The surface this nanobody covers is a patch of helices and neighbouring loops on a DUF1904 domain-containing protein from Bacteroidales, where charged side chains mix with nonpolar ones and exposed backbone. Every structure and binding effect described here is a computational prediction, not a measurement.

The target sequence is: MPFLRFHAVEKSRLDLVGERLISEIVRTLGCPRETVVIEAIDSSFISGHEQFQAYPFVKVEYFKRPLEQQNAVAKIIFECLKEIGYPESDVYFSFLEKDCYYENGEVIK

The starting binder sequence is: QVQLQESGGGSVQAGGSLTLSCAASGYTEGIYSMGWFRQAPGKENEGVAAIVIEDGTTTYADSVKGRFTISRDNAKDTVYLRMNSLKPEDTAIYYCASQIFDPETRLYRSYWGQGTQVTVSS

Backbone model:
Amino acid sequence: MPFLRFHAVEKSRLDLVGERLISEIVRTLGCPRETVVIEAIDSSFISGHEQFQAYPFVKVEYFKRPLEQQNAVAKIIFECLKEIGYPESDVYFSFLEKDCYYENGEVIK
Amino acid sequence: QVQLQESGGGSVQAGGSLTLSCAASGYTEGIYSMGWFRQAPGKENEGVAAIVIEDGTTTYADSVKGRFTISRDNAKDTVYLRMNSLKPEDTAIYYCASQIFDPETRLYRSYWGQGTQVTVSS
Repeated sequence: MPFLRFHAVEKSRLDLVGERLISEIVRTLGCPRETVVIEAIDSSFISGHEQFQAYPFVKVEYFKRPLEQQNAVAKIIFECLKEIGYPESDVYFSFLEKDCYYENGEVIK
Repeated sequence: QVQLQESGGGSVQAGGSLTLSCAASGYTEGIYSMGWFRQAPGKENEGVAAIVIEDGTTTYADSVKGRFTISRDNAKDTVYLRMNSLKPEDTAIYYCASQIFDPETRLYRSYWGQGTQVTVSS
């Protein structure tokens, strides 16, 4: 189940590319469409600025895939963000472990 | 100070057309993008259309594709939203927003206009 958590990205902008993000992620990972979760995270930044808008960072959490697929996911996210007004962004990955993941109270095998 | 000034809102019958404009001023660096966002009563702000100013790349919400067109002027500081085949569901306050480089923080920031009302009667 891929989780994409967008920080410093306005939800209303992210909505413009939400369907494309899902479609391209599904194509790249070969996962069911309904397993892709996209979140716009509301954040307050401690920097002396009222709003931190122009440098998104995106956490992708999923079960580890070959580097080729990982690189493709990172590029998809970057290109979508550019098109909605964010010319620069960071994407980083955190990998899930099966014996640490539960669906409806049951550990995934 | 960076300012975004919207104009062109108003009332129209369903099936009608309106064109919104938004002019940016007071910036010291280039504008990266401009876009239109809307909020209907009791609903969240949603994206309508965006344009990357330098290369003209456009993005549209699915609900407006084929009906709305975003464009920019030659000076690249004004954008337009041509709204055709308007529906009652398009009734909202329309906000212009822009991503403009802020030299103090060395980051792009969002700047928002005051909004202009569009009302579509059935």

Numbering runs sequentially along each chain and follows no antibody scheme. Target residues are always identified as such; all other residues, and all mutations, belong to the binder.

At the start, framework residues F37, E44 and G47 meet the target's helical stretch from K11 to R13. Y32 of CDR1 lies against target G85 and P87, CDR2 covers target L16 and E83, and CDR3 reaches target loop residues including E10, F52, Y55 and P87. Each trial is made on the running best, which is initially this design.

May I ask whether the T59Y variant is predicted to bind less or more avidly than the running best? Far less avidly. T59, in CDR2, rests against target L16, whereas the tyrosine variant has no reliably predicted binding position. A large ring may not fit where the small threonine sits, though there are no dependable contacts to confirm this.

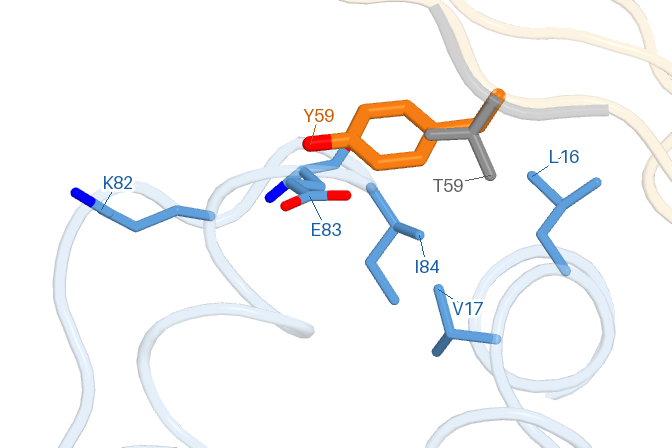
T59Y, overlaid on the earlier pose near target L16 and E83, with the old side chain gray, the new one orange and target residues blue. Each close-up shows one of several predicted models, with close polar atoms joined by dashes; only those that persist from model to model count as bonds in the text.

If the S33Q variant were made, would it be expected to lose grip on the target? Yes, its predicted grip loosens greatly. S33, in CDR1, only grazes target R13 and G85. With glutamine the binder cannot be placed with confidence, perhaps because the longer side chain needs more room than this spot offers.

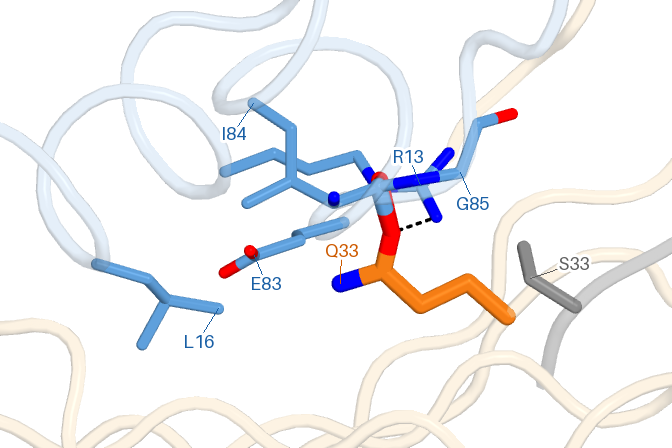
S33Q beside target R13, L16 and G85.

Can you tell me if Q99L with S110N compromises predicted binding? Yes, severely. In CDR3, Q99 lies against target R13 and hydrogen-bonds to the backbone of target G85, while S110 hydrogen-bonds to target E10. The variant's docking is uncertain. Leucine's side chain cannot supply glutamine's hydrogen bond, which is a plausible cost, but either mutation could be responsible.

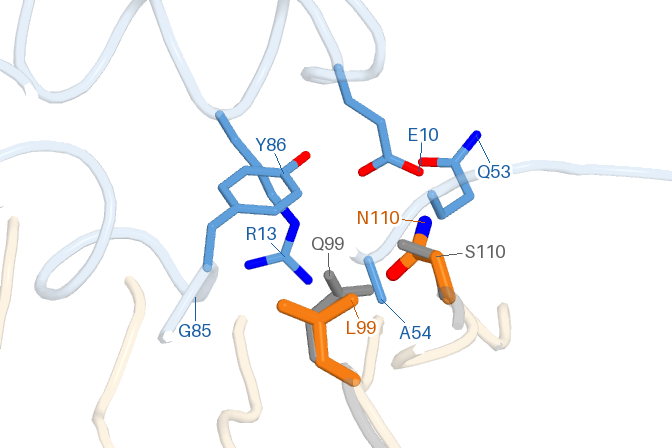
Q99L and S110N, overlaid on the earlier pose near target E10, R13 and G85.

Is T57I with R109K an upgrade over the running best for binding? Yes, it is a predicted upgrade, and both mutations are carried forward. In CDR2, isoleucine leans on target E83 just as threonine does. In CDR3, R109 skims target A54, while its lysine replacement finds no lasting partner. Isoleucine may suit the carbon stem of the glutamate better, but the contacts change too little to credit either mutation.

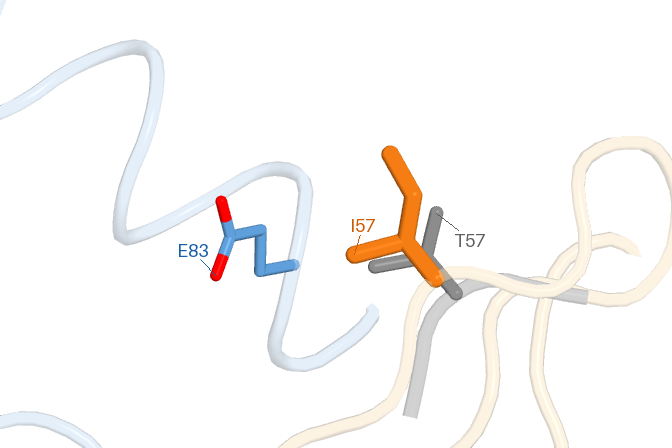
T57I next to target E83.

Would you say T59V hurts or helps binding in the prediction? It helps, and joins the running best. Valine keeps this CDR2 position against target L16 and also touches target E83. It has nearly threonine's shape, with a methyl replacing the hydroxyl. Taken with the tyrosine result, this suggests a site that favors a compact nonpolar side chain.

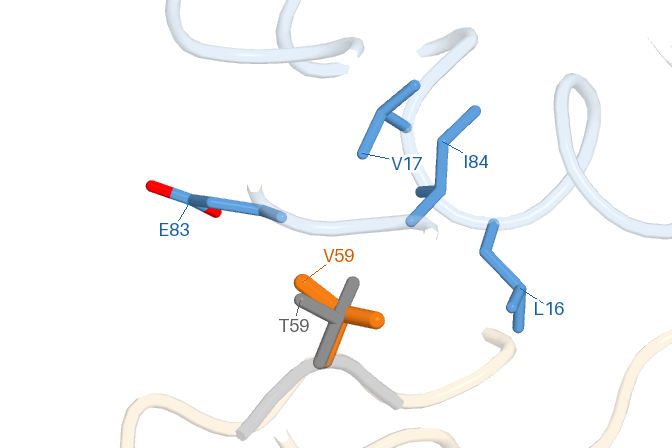
T59V with target L16, E83 and I84.

True or false: the L107R variant is predicted to bind less tightly than the running best? False; computed binding is roughly equal, and leucine stays. This CDR3 residue trades contact with target Q51 for contact with target Y55. Arginine can lie along an aromatic ring, so the new contact may simply offset the old.

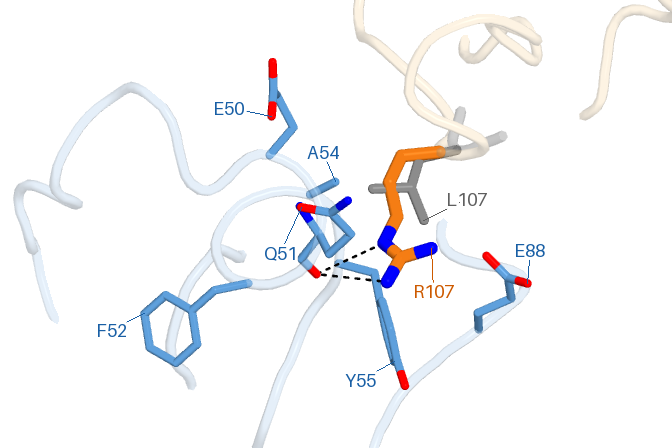
L107R among target Q51, F52 and Y55.

Does the variant with I100N and R106K bind less or more avidly in the model? More avidly, and it becomes the running best. Position 100 in CDR3 has no persistent target contact before or after. Neither does R106, but K106 settles against target Y55 and forms a salt bridge with target E88. Nearby, Y108 gains contact with target Q53, and S110 gains hydrogen bonds to it. The charge pair is an attractive explanation, although I100N might contribute by reshaping the loop.

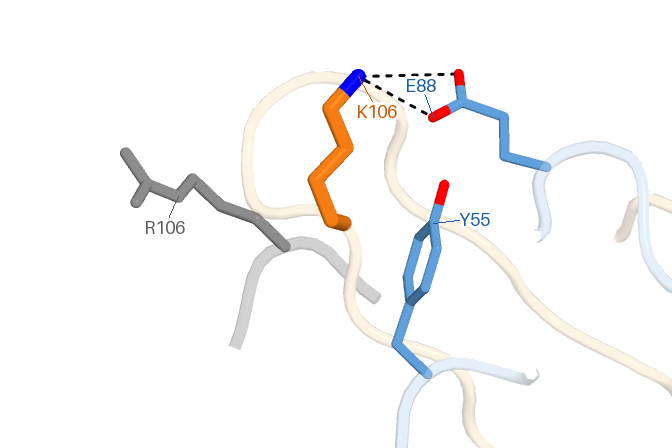
R106K near target Y55 and E88, with the old binder laid onto the new pose.

If the S98Y variant were made, would its modelled grip loosen? Yes, sharply. Serine and tyrosine at this CDR3 position both merely brush target R13. Elsewhere, Y32 no longer nestles against target K82, and hydrogen bonds from K109 to target Q51 and from the S110 backbone to target Q53 disappear. Despite new contacts at D62 and Q99, the added bulk seems to unsettle the binding loops.

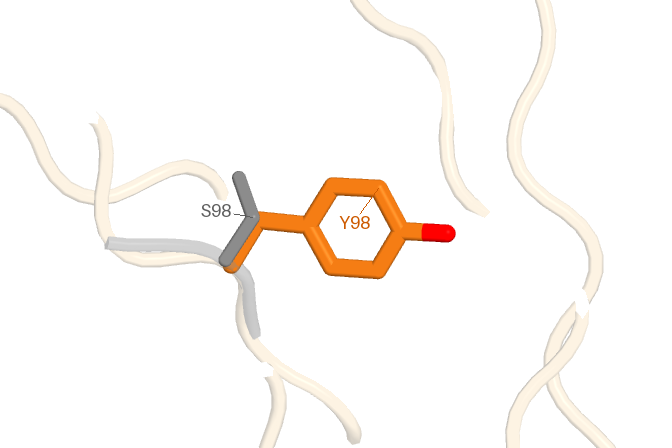
S98Y, with no target residue close enough to be drawn.

Can you tell me if F101M compromises binding? Yes, predicted binding suffers. In the running best, F101 of CDR3 spans target P87 and E88; methionine keeps only the proline contact. Y108 and S110 also give up some of their hold on target Q53. A flexible chain probably supports this region less well than a flat ring.

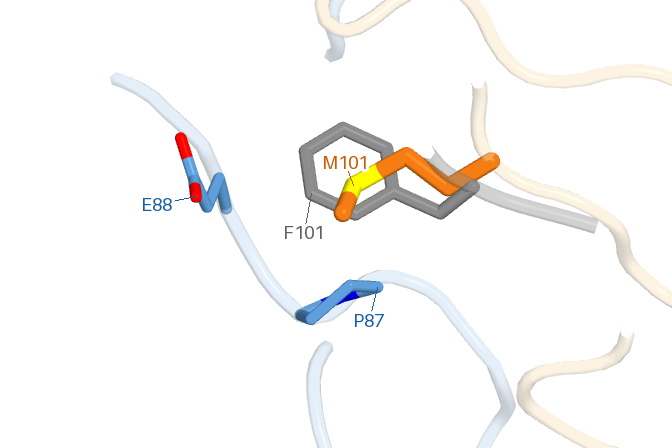
F101M beside target P87 and E88.

Is Y108T an upgrade over the running best? No, it is a downgrade in computed binding. Y108, in CDR3, sits among target Q53, Y55, P56, Y86 and P87, pairs backbone to backbone with target Q53, and hydrogen-bonds to the backbone of target E88. Threonine makes only glancing contacts, and neighbouring K109 lets go of target Q51. It retains a hydroxyl but apparently lacks the reach to fill this site.

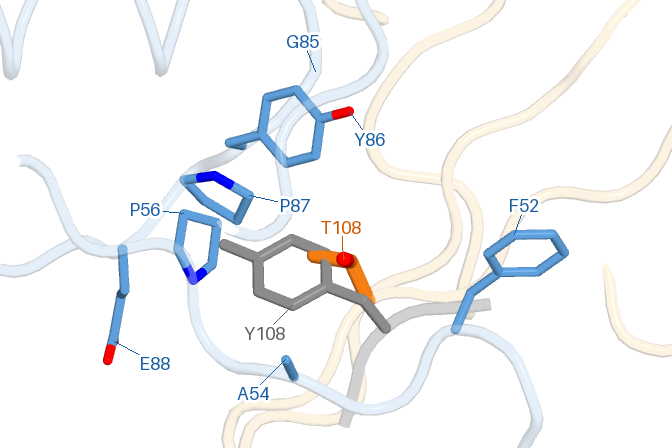
Y108T among target P56, Y86, P87 and E88.

Would you say S33H with A50N hurts or helps? It hurts predicted binding badly. S33 in CDR1 now hydrogen-bonds to target R13, whereas histidine bonds to the backbone of target G85. In CDR2, A50 scarcely reaches the target, while asparagine bonds to target R13 and the backbone of target E83. Yet Y32 loses its hold on target K82 and G85. The larger residues may gain their bonds by displacing it, though their effects cannot be separated.

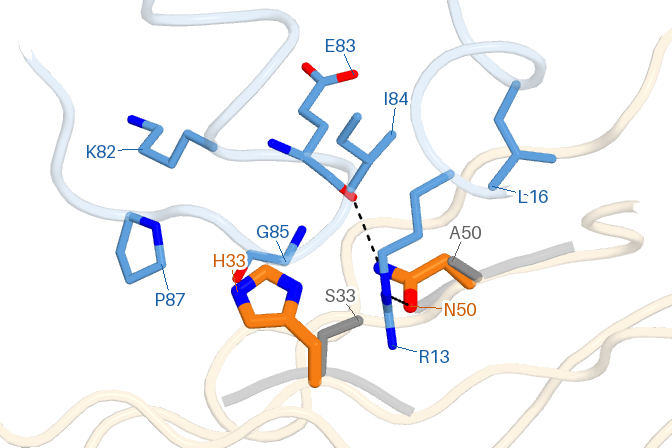
S33H and A50N with target R13, E83, I84 and G85.

True or false: the Y108N variant is expected to bind less tightly than the running best? True. Asparagine touches target A54 and Y86 and hydrogen-bonds to the former's backbone, but tyrosine's broad network is gone, along with the bonds from S110 to target Q53. As with threonine, a small polar group seems a poor substitute for the ring.

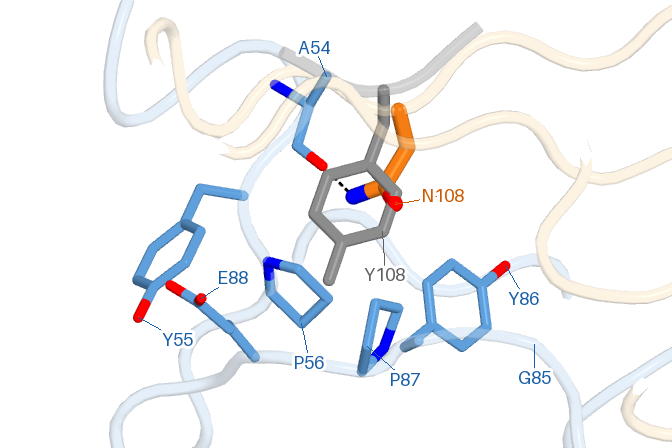
Y108N near target A54, Y55 and Y86.

May I ask whether the F101I variant is modelled to bind less or more avidly? Far less avidly. Isoleucine stays on target P87 but loses target E88, and K109 and S110 shed hydrogen bonds to target Q51 and Q53. Being hydrophobic appears insufficient here; a side chain that branches near the backbone may be the wrong shape.

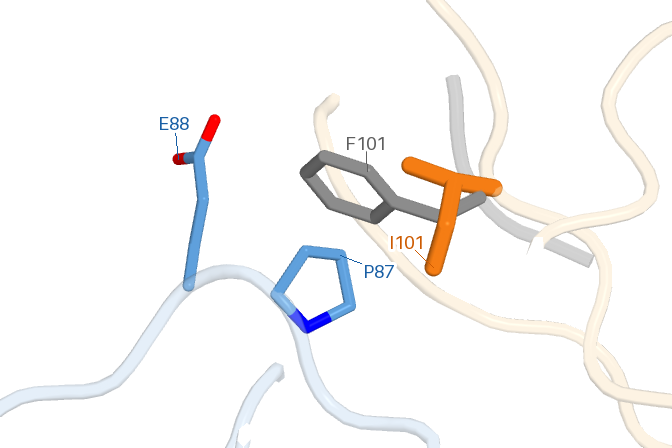
F101I alongside target P87 and E88.

If the I57A variant were made, would it lose grip on the target? No, its expected grip stays about the same, and the running best keeps isoleucine. Alanine gives up this CDR2 position's contact with target E83, so that contact seems dispensable in the present design. This is a further reason not to credit the earlier joint gain to T57I alone.

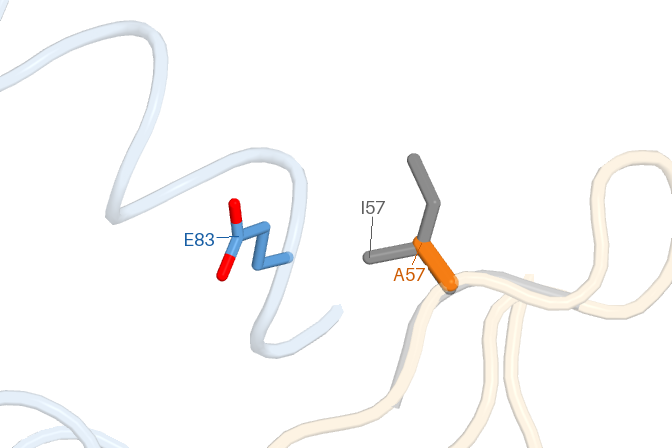
I57A near target E83.

Can you tell me if F101L compromises computed binding? Yes, greatly. Where phenylalanine covers target P87 and E88, leucine only skims the proline, and S110 loses its hydrogen bonds to target Q53. Methionine, isoleucine and leucine all fall short, which points to a need for the broad aromatic face.

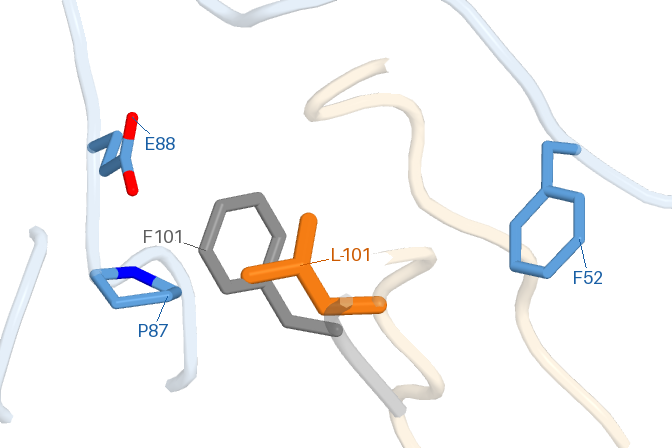
F101L with target F52, P87 and E88.

Is L107M with S110R an upgrade for binding? No, it is a large predicted downgrade. In the running best's CDR3, L107 lies against target H49 and F52, and S110 hydrogen-bonds to target Q53. No trustworthy arrangement emerges for the variant. Arginine may be too long for serine's place, but methionine's share is unknown.

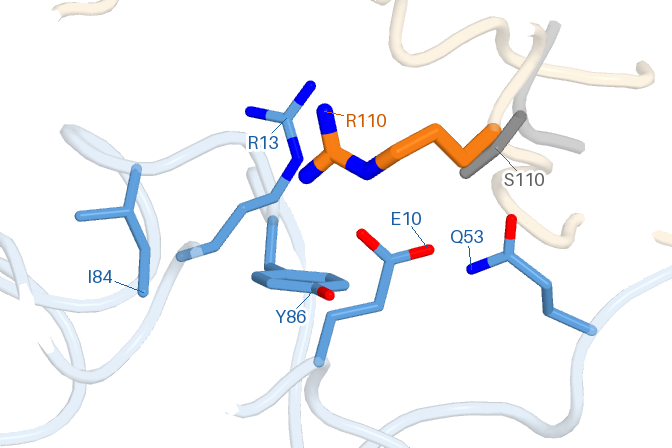
S110R, overlaid on the earlier pose near target E10, R13 and Q53.

Would you say S98R with Y108D hurts or helps modelled binding? It hurts a great deal. These CDR3 mutations replace a serine at the fringe of target R13 and the tyrosine lodged between the target's loops, and the binder's placement becomes uncertain. Bulk at 98 and loss of the ring at 108 each echo earlier setbacks, so both may contribute.

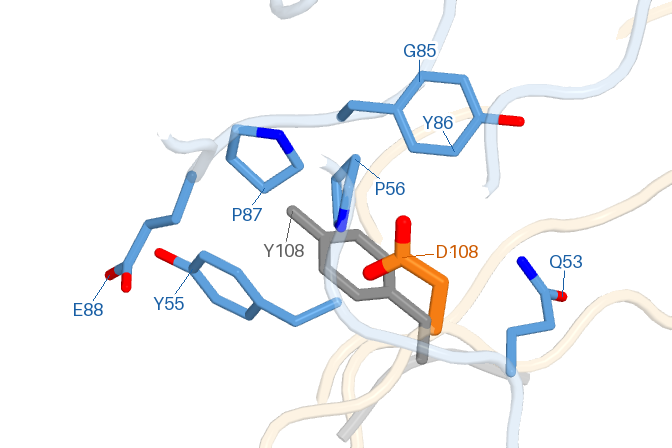
Y108D, overlaid on the earlier pose near target Q53, Y55, Y86 and E88.

True or false: the variant with Y32H and L107V binds less tightly in the prediction? True. In CDR1, histidine keeps tyrosine's contacts with target G85 and P87 but loses target K82, including the hydrogen bond to its backbone. In CDR3, valine no longer reaches target H49 or F52. Both replacements may be too short, although neither is tested alone.

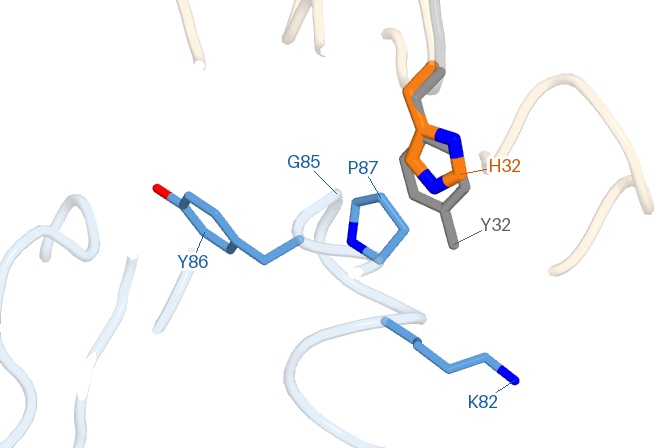
Y32H beside target K82, G85 and P87.

Is the variant with S33D and L107Y predicted to bind less or more avidly? Less avidly. Aspartate turns the CDR1 hydrogen bond with target R13 into a salt bridge. In CDR3, however, tyrosine leaves target H49 and F52 for faint contact with target Q51 and Q53, while Y108 loses its backbone pairing with target Q53. Disruption of that loop may outweigh the salt bridge, or aspartate may carry a cost of its own.

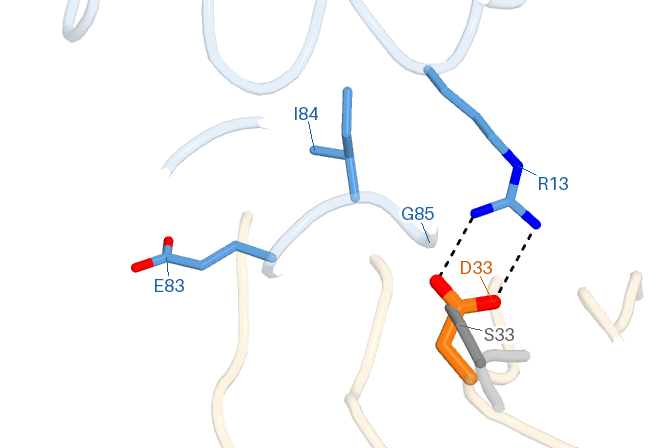
S33D with target R13, I84 and G85.

The overall best is the design from the seventh trial, carrying T57I, T59V, I100N, R106K and R109K. It is predicted to bind far better than the starting design, and its interface is modelled with confidence.

Its sequence is: QVQLQESGGGSVQAGGSLTLSCAASGYTEGIYSMGWFRQAPGKENEGVAAIVIEDGITVYADSVKGRFTISRDNAKDTVYLRMNSLKPEDTAIYYCASQNFDPETKLYKSYWGQGTQVTVSS

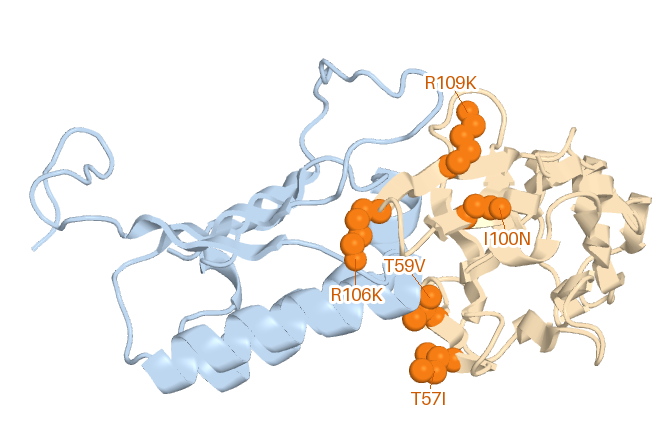
The whole final complex, with the target pale blue, the binder pale orange and side chains that differ from the start as orange spheres.

Against this target, the predictions favor aromatic side chains in CDR3: tyrosine at 108, between the target loops bearing Y55 and P87, and phenylalanine at 101, across target P87 and E88. They also favor a compact nonpolar valine at 59, against target L16 and E83. These preferences rest on single mutations. Support is less direct for lysine at 106 opposite target E88, tyrosine at 32 reaching target K82, glutamine at 99, and serine at 110 bonding to target Q53, because these positions change only in pairs. The framework contacts of F37, E44 and G47 persist but go untested, while position 57 tolerates alanine and 107, in an earlier design, tolerates arginine.

The predictions disfavor enlarging the serines at 33 and 98, placing a bulky ring at 59, and removing the rings at 101 and 108. Many of the variants predicted to bind more weakly lose hydrogen bonds to target Q51 or Q53 even as they gain contacts elsewhere, so the favored designs keep CDR3 seated along that target loop.